# Recognition of an Hpt domain by a nanobody

A phenylalanine lay among leucine and valine side chains on the helical surface of the target, an Hpt domain-containing protein from a Paracoccaceae bacterium. Acidic residues bordered this nonpolar patch, and the site extended to a stretch bearing histidine, arginine and asparagine.

Target sequence: MISWKRMDELRAELGDDDFEEVVGLFLDEVEGALQRLAATQSASALQEDLHALRGSALNLGMQQLATLCREAETMLERGDPGLPDIAPIAAAFDASRTLLAENRLIATG

Starting nanobody (VHH) sequence: QVQLQESGGGLVQAGGSLRLSCAASGSDLRLYDVGWYRQAPGKQREFVAISLITGSLAAGSVKGRFTISRDNAKNTVYLQMNSLEPEDTAVYYCNVLIDGTSYWGQGTQVTVSA

Co-folded model of the target and the binder:
Amino acid sequence: MISWKRMDELRAELGDDDFEEVVGLFLDEVEGALQRLAATQSASALQEDLHALRGSALNLGMQQLATLCREAETMLERGDPGLPDIAPIAAAFDASRTLLAENRLIATG
Amino acid sequence: QVQLQESGGGLVQAGGSLRLSCAASGSDLRLYDVGWYRQAPGKQREFVAISLITGSLAAGSVKGRFTISRDNAKNTVYLQMNSLEPEDTAVYYCNVLIDGTSYWGQGTQVTVSA
């Protein structure tokens, strides 16, 4: 679900004073991308939003989320009929955010 | 092949300003998060600022003085540095994480004299 090694690397890179704010900024970017995905019916717009989402997920070590985004991107690249189901992507983000909150890596509310 | 090139460094007196540029080839920076870091002689590399696709943040040590911005048409990210202090003297690097791989520029020297 989450790479705690990546989270440790990120904290070491940013320093304790800035870590929480930068993690919060990445989480805001993921949330924004998820909202756009839910409103989008264009394959090209979905590809851009999935790419952004996967990038932030990788930075945060959200491995399951990043994998789901890659699979959806691959489906669009192949030209498969229909659009990828984003519900599993939203669910993976919610689970990952809950784990971060339970481990006190993000601010409450 | 992704390559990053920093520029805009130089010698400036305390209280002065500089704008650093990070130009990329081989990748479209619009699609990625781009960071600025610095390393003074004998010190570990230190976070300075980061630009996500939709937001940005400067490190607490430079907050209010440094601003990061993008020019997507030029595939370039900027670091505006104001109110420079001698403690800001360092080599400044830009960095991008693409699919788990970090790419770094060669750095640009900033020297702030008292």
């Amino acid at each position: 679900m989450i790479s705690w090694k990546r989270m440790d690397e990120l904290r070491a890179e940013l320093g304790d004073d800035d870590f929480e704010e930068v993690v919060g900024l990445f989480l805001d970017e993921v949330e924004g991308a998820l909202q756009r995905l839910a409103a989008t019916q264009s394959a090209s717009a979905l590809q851009e939003d999935l790419h952004a989402l996967r990038g932030s997920a990788l930075n945060l070590g959200m491995q399951q989320l990043a994998t789901l985004c890659r699979e959806a991107e691959t489906m669009l690249e192949r030209g498969d009929p229909g659009l990828p189901d984003i519900a599993p992507i939203a669910a993976a983000f919610d689970a990952s955010r809950t784990l971060l909150a339970e481990n006190r890596l993000i601010a409450t509310g | 092949q992704v390559q990053l090139q920093e520029s805009g460094g130089g010698l400036v007196q305390a209280g002065g300003s500089l704008r650093l540029s990070c130009a990329a080839s081989g990748s479209d920076l619009r699609l990625y998060d781009v960071g600025w870091y610095r390393q003074a002689p004998g010190k570990q590399r230190e976070f300075v600022a980061i630009s996500l696709i939709t937001g940005s943040l400067a490190a607490g040590s430079v907050k209010g003085r440094f601003t990061i911005s993008r020019d997507n048409a030029k595939n370039t990210v900027y670091l505006q540095m104001n109110s420079l202090e001698p403690e800001d003297t360092a080599v400044y690097y830009c960095n991008v994480l693409i699919d788990g791989t970090s790419y770094w520029g060669q750095g640009t020297q900033v020297t702030v004299s008292a």

All structures, and all judgments of whether binding rose, fell or held, were computed rather than measured. Numbering is sequential along each chain and follows no antibody scheme. Each candidate was made by mutating the current lead, the best binder so far, and its mutations were carried forward only if it ranked better.

## CDR3 and the surface around target Arg54

The first candidate carried Ile53Leu + Asp99Phe. Binder Ile53 had touched target Glu29 and Ala52, with a backbone hydrogen bond to Glu29, while binder Asp99 had formed a salt bridge with target Arg54. The candidate ranked better and became the current lead. Leu53 kept only the Glu29 contacts, but Phe99 spread across target His51, Arg54, Gly55 and Leu58, probably burying more surface. Binder Leu97 also reached target Phe26, and the backbone of binder Gly100 bonded to target Asn59.

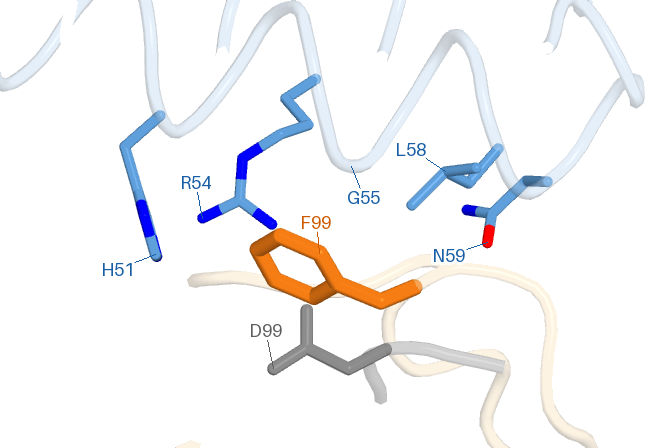
Asp99Phe is shown with the old side chain gray, the new one orange, and target His51, Arg54, Gly55, Leu58 and Asn59 blue. Throughout, dashed lines are the polar contacts of just the one model drawn; the text follows the consensus of the predictions, so the two can differ.

Phe99Asp restored the aspartate in place of the ring on that surface. Predicted affinity decreased. The salt bridge to target Arg54 returned, but the new contacts of binder Leu97 and Gly100 disappeared. This isolated change suggested that a broad nonpolar contact was worth more here than an ion pair competing with water.

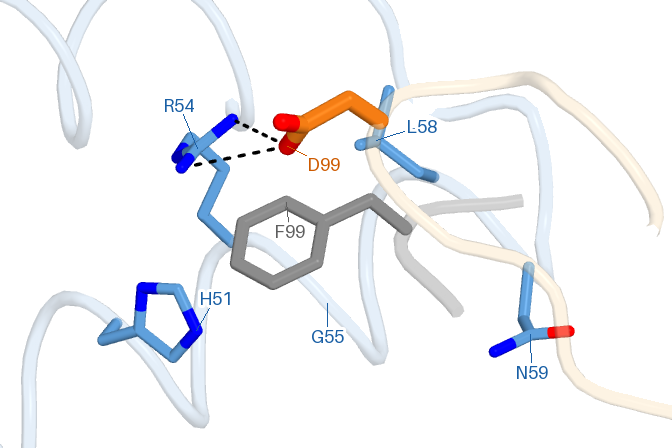
Phe99Asp is shown beside target His51, Arg54 and Leu58.

Ile50Val + Gly100Arg altered a CDR2 residue resting on target Val22 and Phe26, along with the glycine bonded to target Asn59. The candidate was far less likely to bind, by the model, and could not be placed reliably. Either poorer packing or a less adaptable CDR3 backbone could have been responsible.

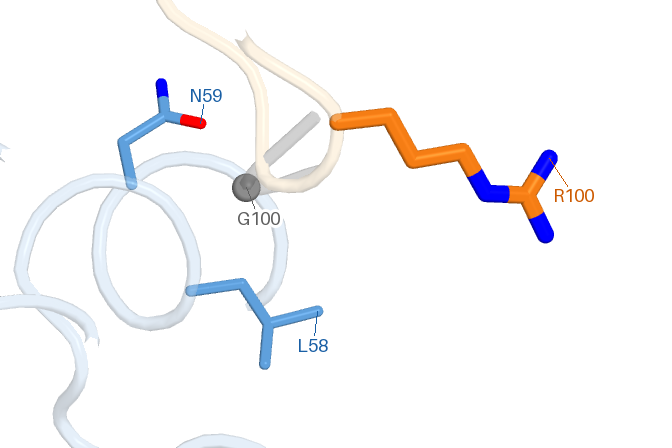
Gly100Arg is overlaid on the earlier design's pose, near target Leu58 and Asn59.

Asp33Ile + Leu53Pro + Phe99Gly changed every CDR. Binder Asp33 had bonded to target Asn59 near the like charge of target Glu29, Leu53 had held that glutamate, and Phe99 had covered the target Arg54 patch. The combination was predicted to be strongly deleterious. Ile33 met target Phe26, but Gly99 left the patch nearly bare, and Pro53, lacking an amide hydrogen, lost the backbone bond. Both losses plausibly contributed.

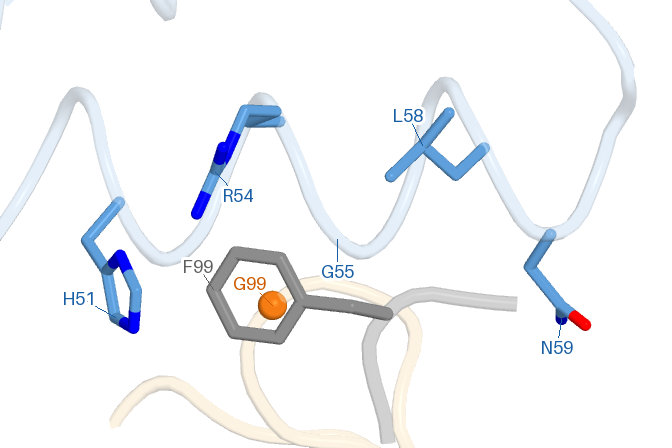
Phe99Gly is shown with target His51, Arg54, Gly55 and Leu58.

In Thr54Ile + Phe99Tyr + Ser102Leu, the ring on the same patch changed alongside residues that had only grazed target Glu29 and Glu13, respectively. This candidate ranked far worse. Tyr99 hydrogen-bonded to target His51 but left target Gly55, Ile54 lay against target Asp28 and Glu29, and Leu102 remained peripheral. A displaced ring or a nonpolar group beside acids may have been costly.

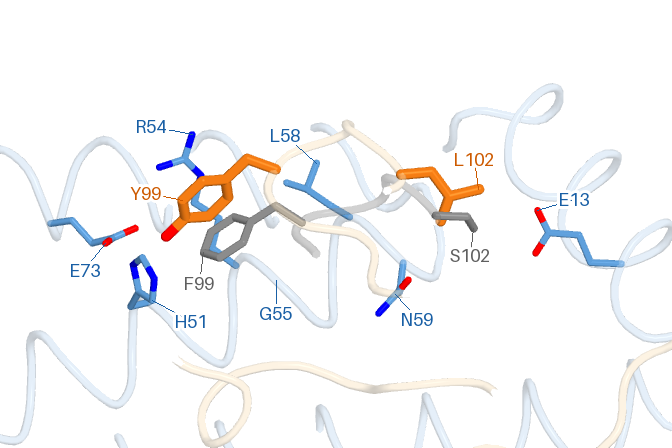
Phe99Tyr and Ser102Leu appear with target Glu13, His51, Arg54 and Leu58.

Leu97Phe + Ile98Leu + Phe99Ile followed. Binder Leu97 had touched target Phe26 and Asn59, Ile98 had brushed that asparagine, and Phe99 had occupied its patch. The set was predicted to be harmful. Phe97 added contacts with target Leu10, Glu13 and Leu14, while Ile99 moved to target Arg6 and Asn59. These gains apparently did not repay leaving the patch and losing the hydrogen bonds of binder Asp33 and Gly100.

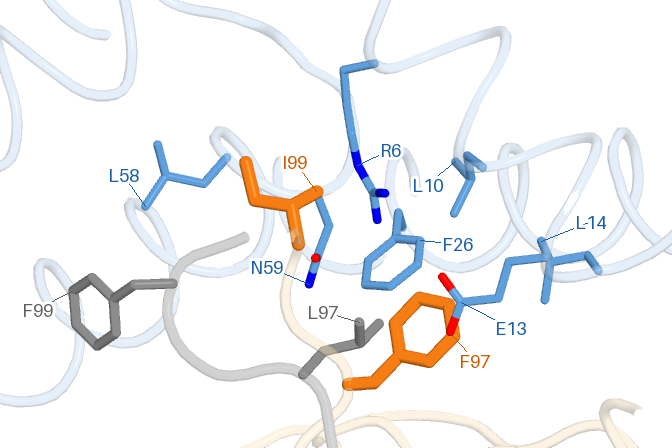
Leu97Phe and Phe99Ile appear with target Arg6, Leu10, Glu13, Leu14, Phe26 and Asn59.

Leu97Asn put a polar residue of similar size where leucine had met target Phe26 and Asn59. Binding became less likely, by the model. Asn97 retained only the asparagine contact, and binder Gly100 lost its backbone bond, suggesting that leucine helped seat the loop.

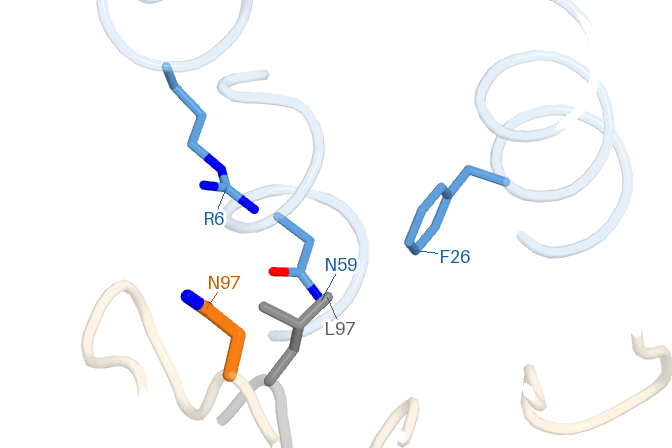
Leu97Asn is shown among target Arg6, Phe26 and Asn59.

Asp28Leu + Ala58Ser + Phe99Asp replaced two residues without lasting target contacts and the ring over target Arg54. Predicted affinity was essentially unchanged. Asp99 formed its salt bridge and also touched target Leu58, while Leu28 and Ser58 stayed unengaged. The contacts did not clearly explain why aspartate was tolerated this time, and the current lead was retained.

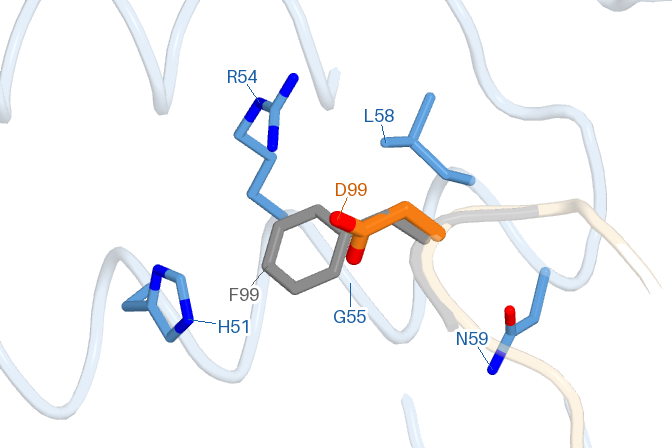
Phe99Asp is drawn with target His51, Arg54, Gly55 and Leu58.

## CDR2 and target Glu29

Leu53Phe + Ala59Ser + Gly100Pro changed residues that had, respectively, held target Glu29, grazed target Asp18 and bonded to target Asn59. The combination was predicted to be neutral and was not kept. Phe53 preserved the backbone bond and reached target Ala52, Ser59 hydrogen-bonded to target Asp18, and Pro100 made no lasting contact. Gains and losses may have cancelled.

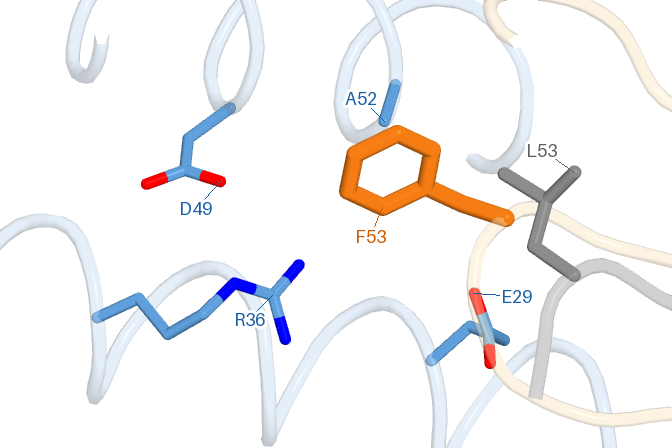
Leu53Phe is shown with target Glu29, Arg36, Asp49 and Ala52.

Leu53Thr + Phe99Asp exchanged the nonpolar side chains on target Glu29 and the target Arg54 patch for polar ones. It ranked worse. Thr53 added a hydrogen bond to the glutamate, and Asp99 paired with the arginine. The result resembled Phe99Asp alone, so loss of the ring was a plausible cause.

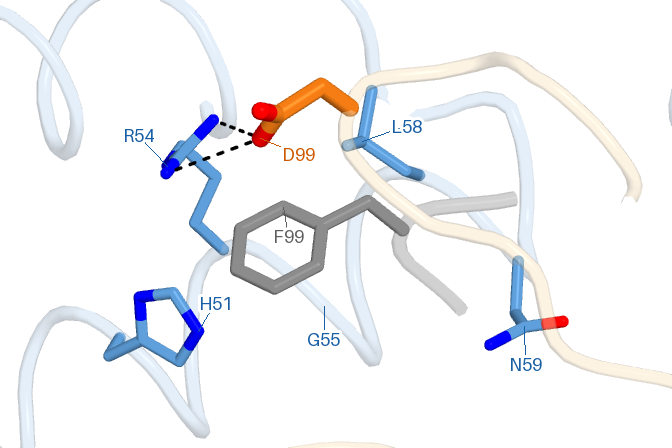
Phe99Asp appears beside target His51, Arg54, Leu58 and Asn59.

Leu52Lys introduced a positive charge where leucine had nestled against target Leu25, Phe26 and Glu29. Predicted affinity decreased sharply, and no dependable binding geometry emerged. Despite the nearby glutamate, this largely nonpolar spot probably could not compensate for stripping water from lysine.

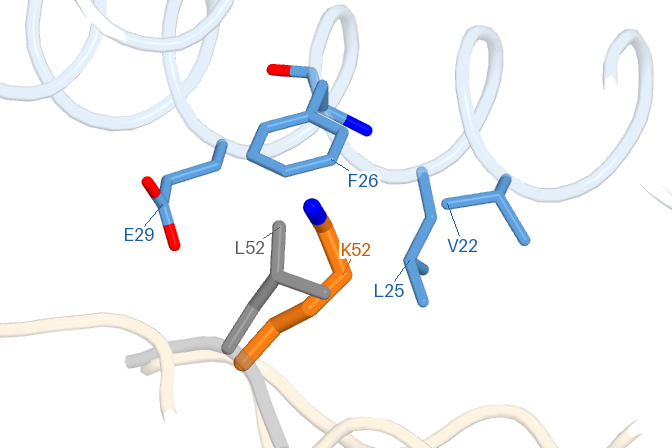
Leu52Lys is superimposed on the earlier design's pose, beside target Val22, Leu25, Phe26 and Glu29.

Asp33Arg + Leu52Asp + Leu53Tyr altered the same leucine, together with the binder residues bonded to target Asn59 and Glu29. The candidate ranked far worse, and its placement was too uncertain to assign contacts. A charge at binder position 52 was again a reasonable suspect, although the other mutations could have contributed.

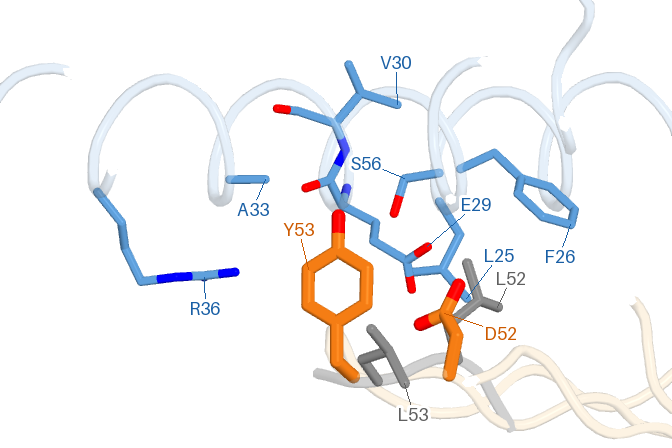
Leu52Asp and Leu53Tyr are laid onto the earlier design's pose, near target Leu25, Phe26 and Glu29.

## CDR3 around target Asn59

Phe99Gly, now alone, removed the side chain lying over target His51, Arg54, Gly55 and Leu58. The mutation was predicted to be deleterious. Glycine only skimmed target Leu58, and binder Leu97 lost target Phe26. With no charge introduced, the result supported a contribution from the ring's own packing.

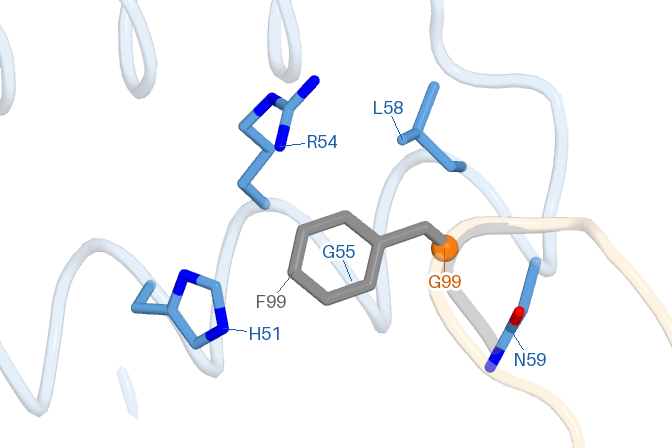
Phe99Gly is drawn against target His51, Arg54, Gly55 and Leu58.

Leu97Asp + Ile98Leu changed the leucine on target Phe26 and Asn59 and its lightly engaged neighbour. By the model, binding was much less likely. Asp97 formed a salt bridge with target Arg6 but also sat near target Glu13, and Leu98 had no persistent contact. Repulsion and lost nonpolar packing probably outweighed the ion pair.

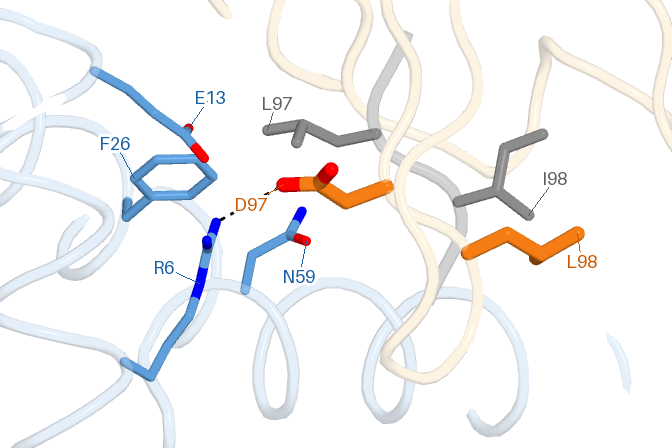
Leu97Asp and Ile98Leu appear with target Arg6, Glu13, Phe26 and Asn59.

## CDR2 and the acidic rim

Leu57Tyr placed a phenol where leucine had touched target Glu21 and Leu25. Predicted affinity increased, and this candidate became the current lead. Tyr57 kept those contacts, extended over target Asp18 and Val22, and hydrogen-bonded to the aspartate. Tyrosine seemed suited to this boundary, offering a ring to the nonpolar surface and a hydroxyl to the acid.

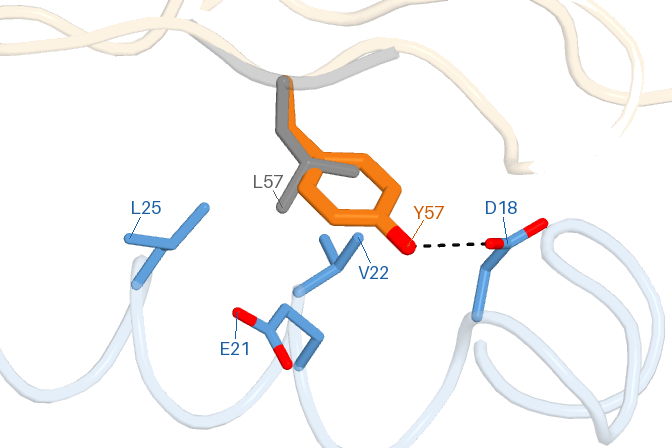
Leu57Tyr is shown with target Asp18, Glu21, Val22 and Leu25.

Asp33Ile + Leu52Ile + Tyr57Arg replaced that tyrosine, the leucine on target Leu25 and Phe26, and the aspartate now touching target Phe26 as well as Asn59. The set was predicted to be very harmful. Both isoleucines contacted target Phe26, while Arg57 formed a salt bridge with target Glu21 but covered less of the rim. That narrower coverage, or the altered branching at binder position 52, may have mattered.

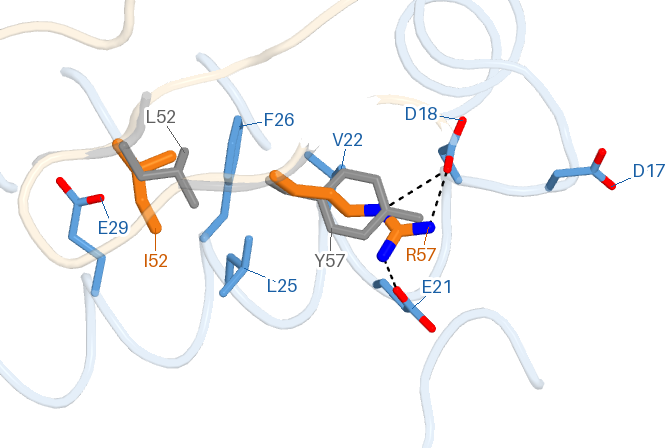
Tyr57Arg and Leu52Ile appear with target Asp18, Glu21, Leu25, Phe26 and Glu29.

## CDR1 and the adjoining CDR2 turn

In Leu31Phe + Asp33Pro + Gly55Ser, binder Leu31 and Gly55 had lacked stable contacts, whereas Asp33 had touched target Phe26 and bonded to target Asn59, close to target Glu29. The combination was predicted to be beneficial and became the current lead. Phe31 lay on target Glu48 and His51, Pro33 kept the Phe26 contact, and Ser55 made only glancing contact. Binder Arg30 also paired with target Glu48, although binder Leu97 left target Phe26. Added packing and relief of charge repulsion were plausible causes, but no mutation could be credited separately.

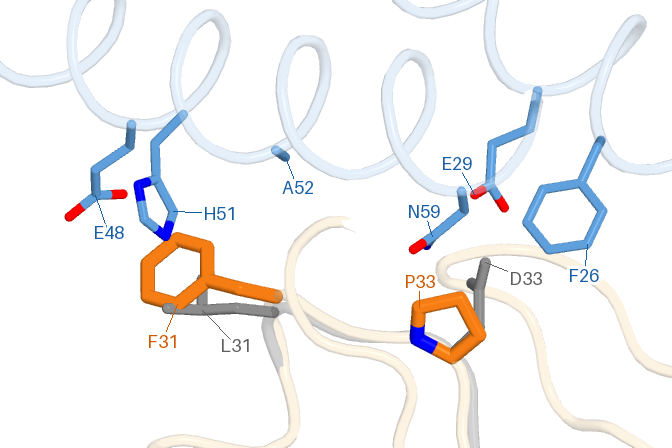
Asp33Pro and Leu31Phe are shown with target Phe26, Glu29, Glu48, His51 and Asn59.

Leu53Asn changed the residue that met target Glu29 through both packing and a backbone hydrogen bond. It ranked worse. The bond survived, but the packing vanished and binder Phe31 lost target Glu48, suggesting that the leucine side chain helped support this region.

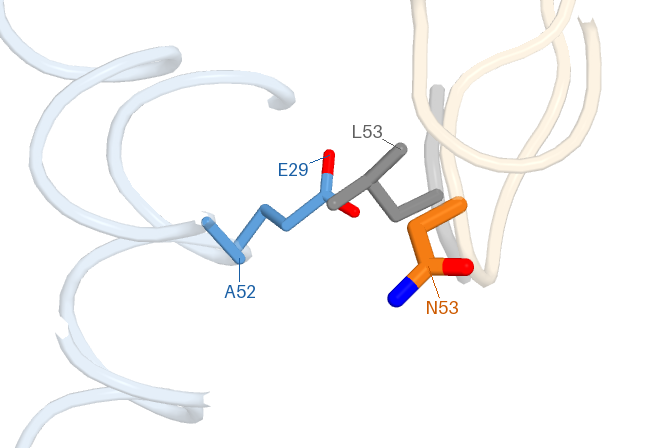
Leu53Asn is shown beside target Glu29 and Ala52.

## The interface as a whole

The best design carried Leu31Phe + Asp33Pro + Ile53Leu + Gly55Ser + Leu57Tyr + Asp99Phe. It ranked far better than the starting nanobody, and its interface was predicted with confidence.

Final sequence: QVQLQESGGGLVQAGGSLRLSCAASGSDLRFYPVGWYRQAPGKQREFVAISLLTSSYAAGSVKGRFTISRDNAKNTVYLQMNSLEPEDTAVYYCNVLIFGTSYWGQGTQVTVSA

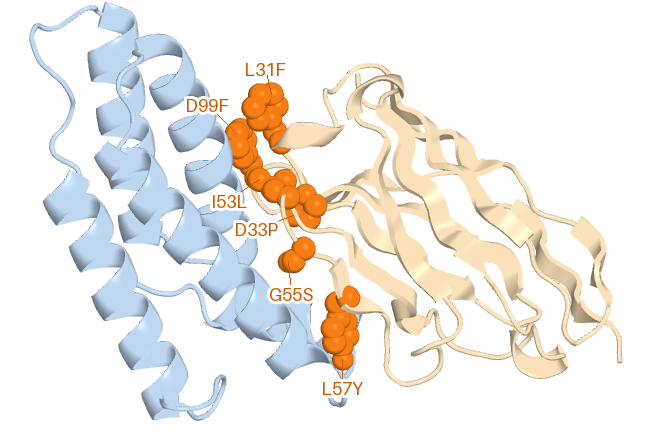
The final complex is shown with the target pale blue, the binder pale orange, and side chains that differ from the start as orange spheres.

The predictions favored nonpolar cover for target Leu14, Val22, Leu25 and Phe26, supplied by binder Pro33, Phe47, Ile50 and Leu52. Around this core, single mutations supported two aromatic binder residues: Phe99 on the surface around target Gly55, and Tyr57 where nonpolar packing met target Asp18. They also favored leucine over asparagine at binder positions 53 and 97. Backbone hydrogen bonds from binder Leu53 and Thr54 to target Glu29, and from binder Gly100 to target Asn59, completed the fit. Binder Phe31, Pro33 and Ser55 were supported only as a group.

The predictions argued against charge at binder position 52, polar side chains at 97 and, in most settings, removal of the ring at 99. Proline at 53, which broke a backbone bond, was suspect but never tested alone. Although this target offered many charged partners, no candidate that traded broad packing for a salt bridge improved predicted binding.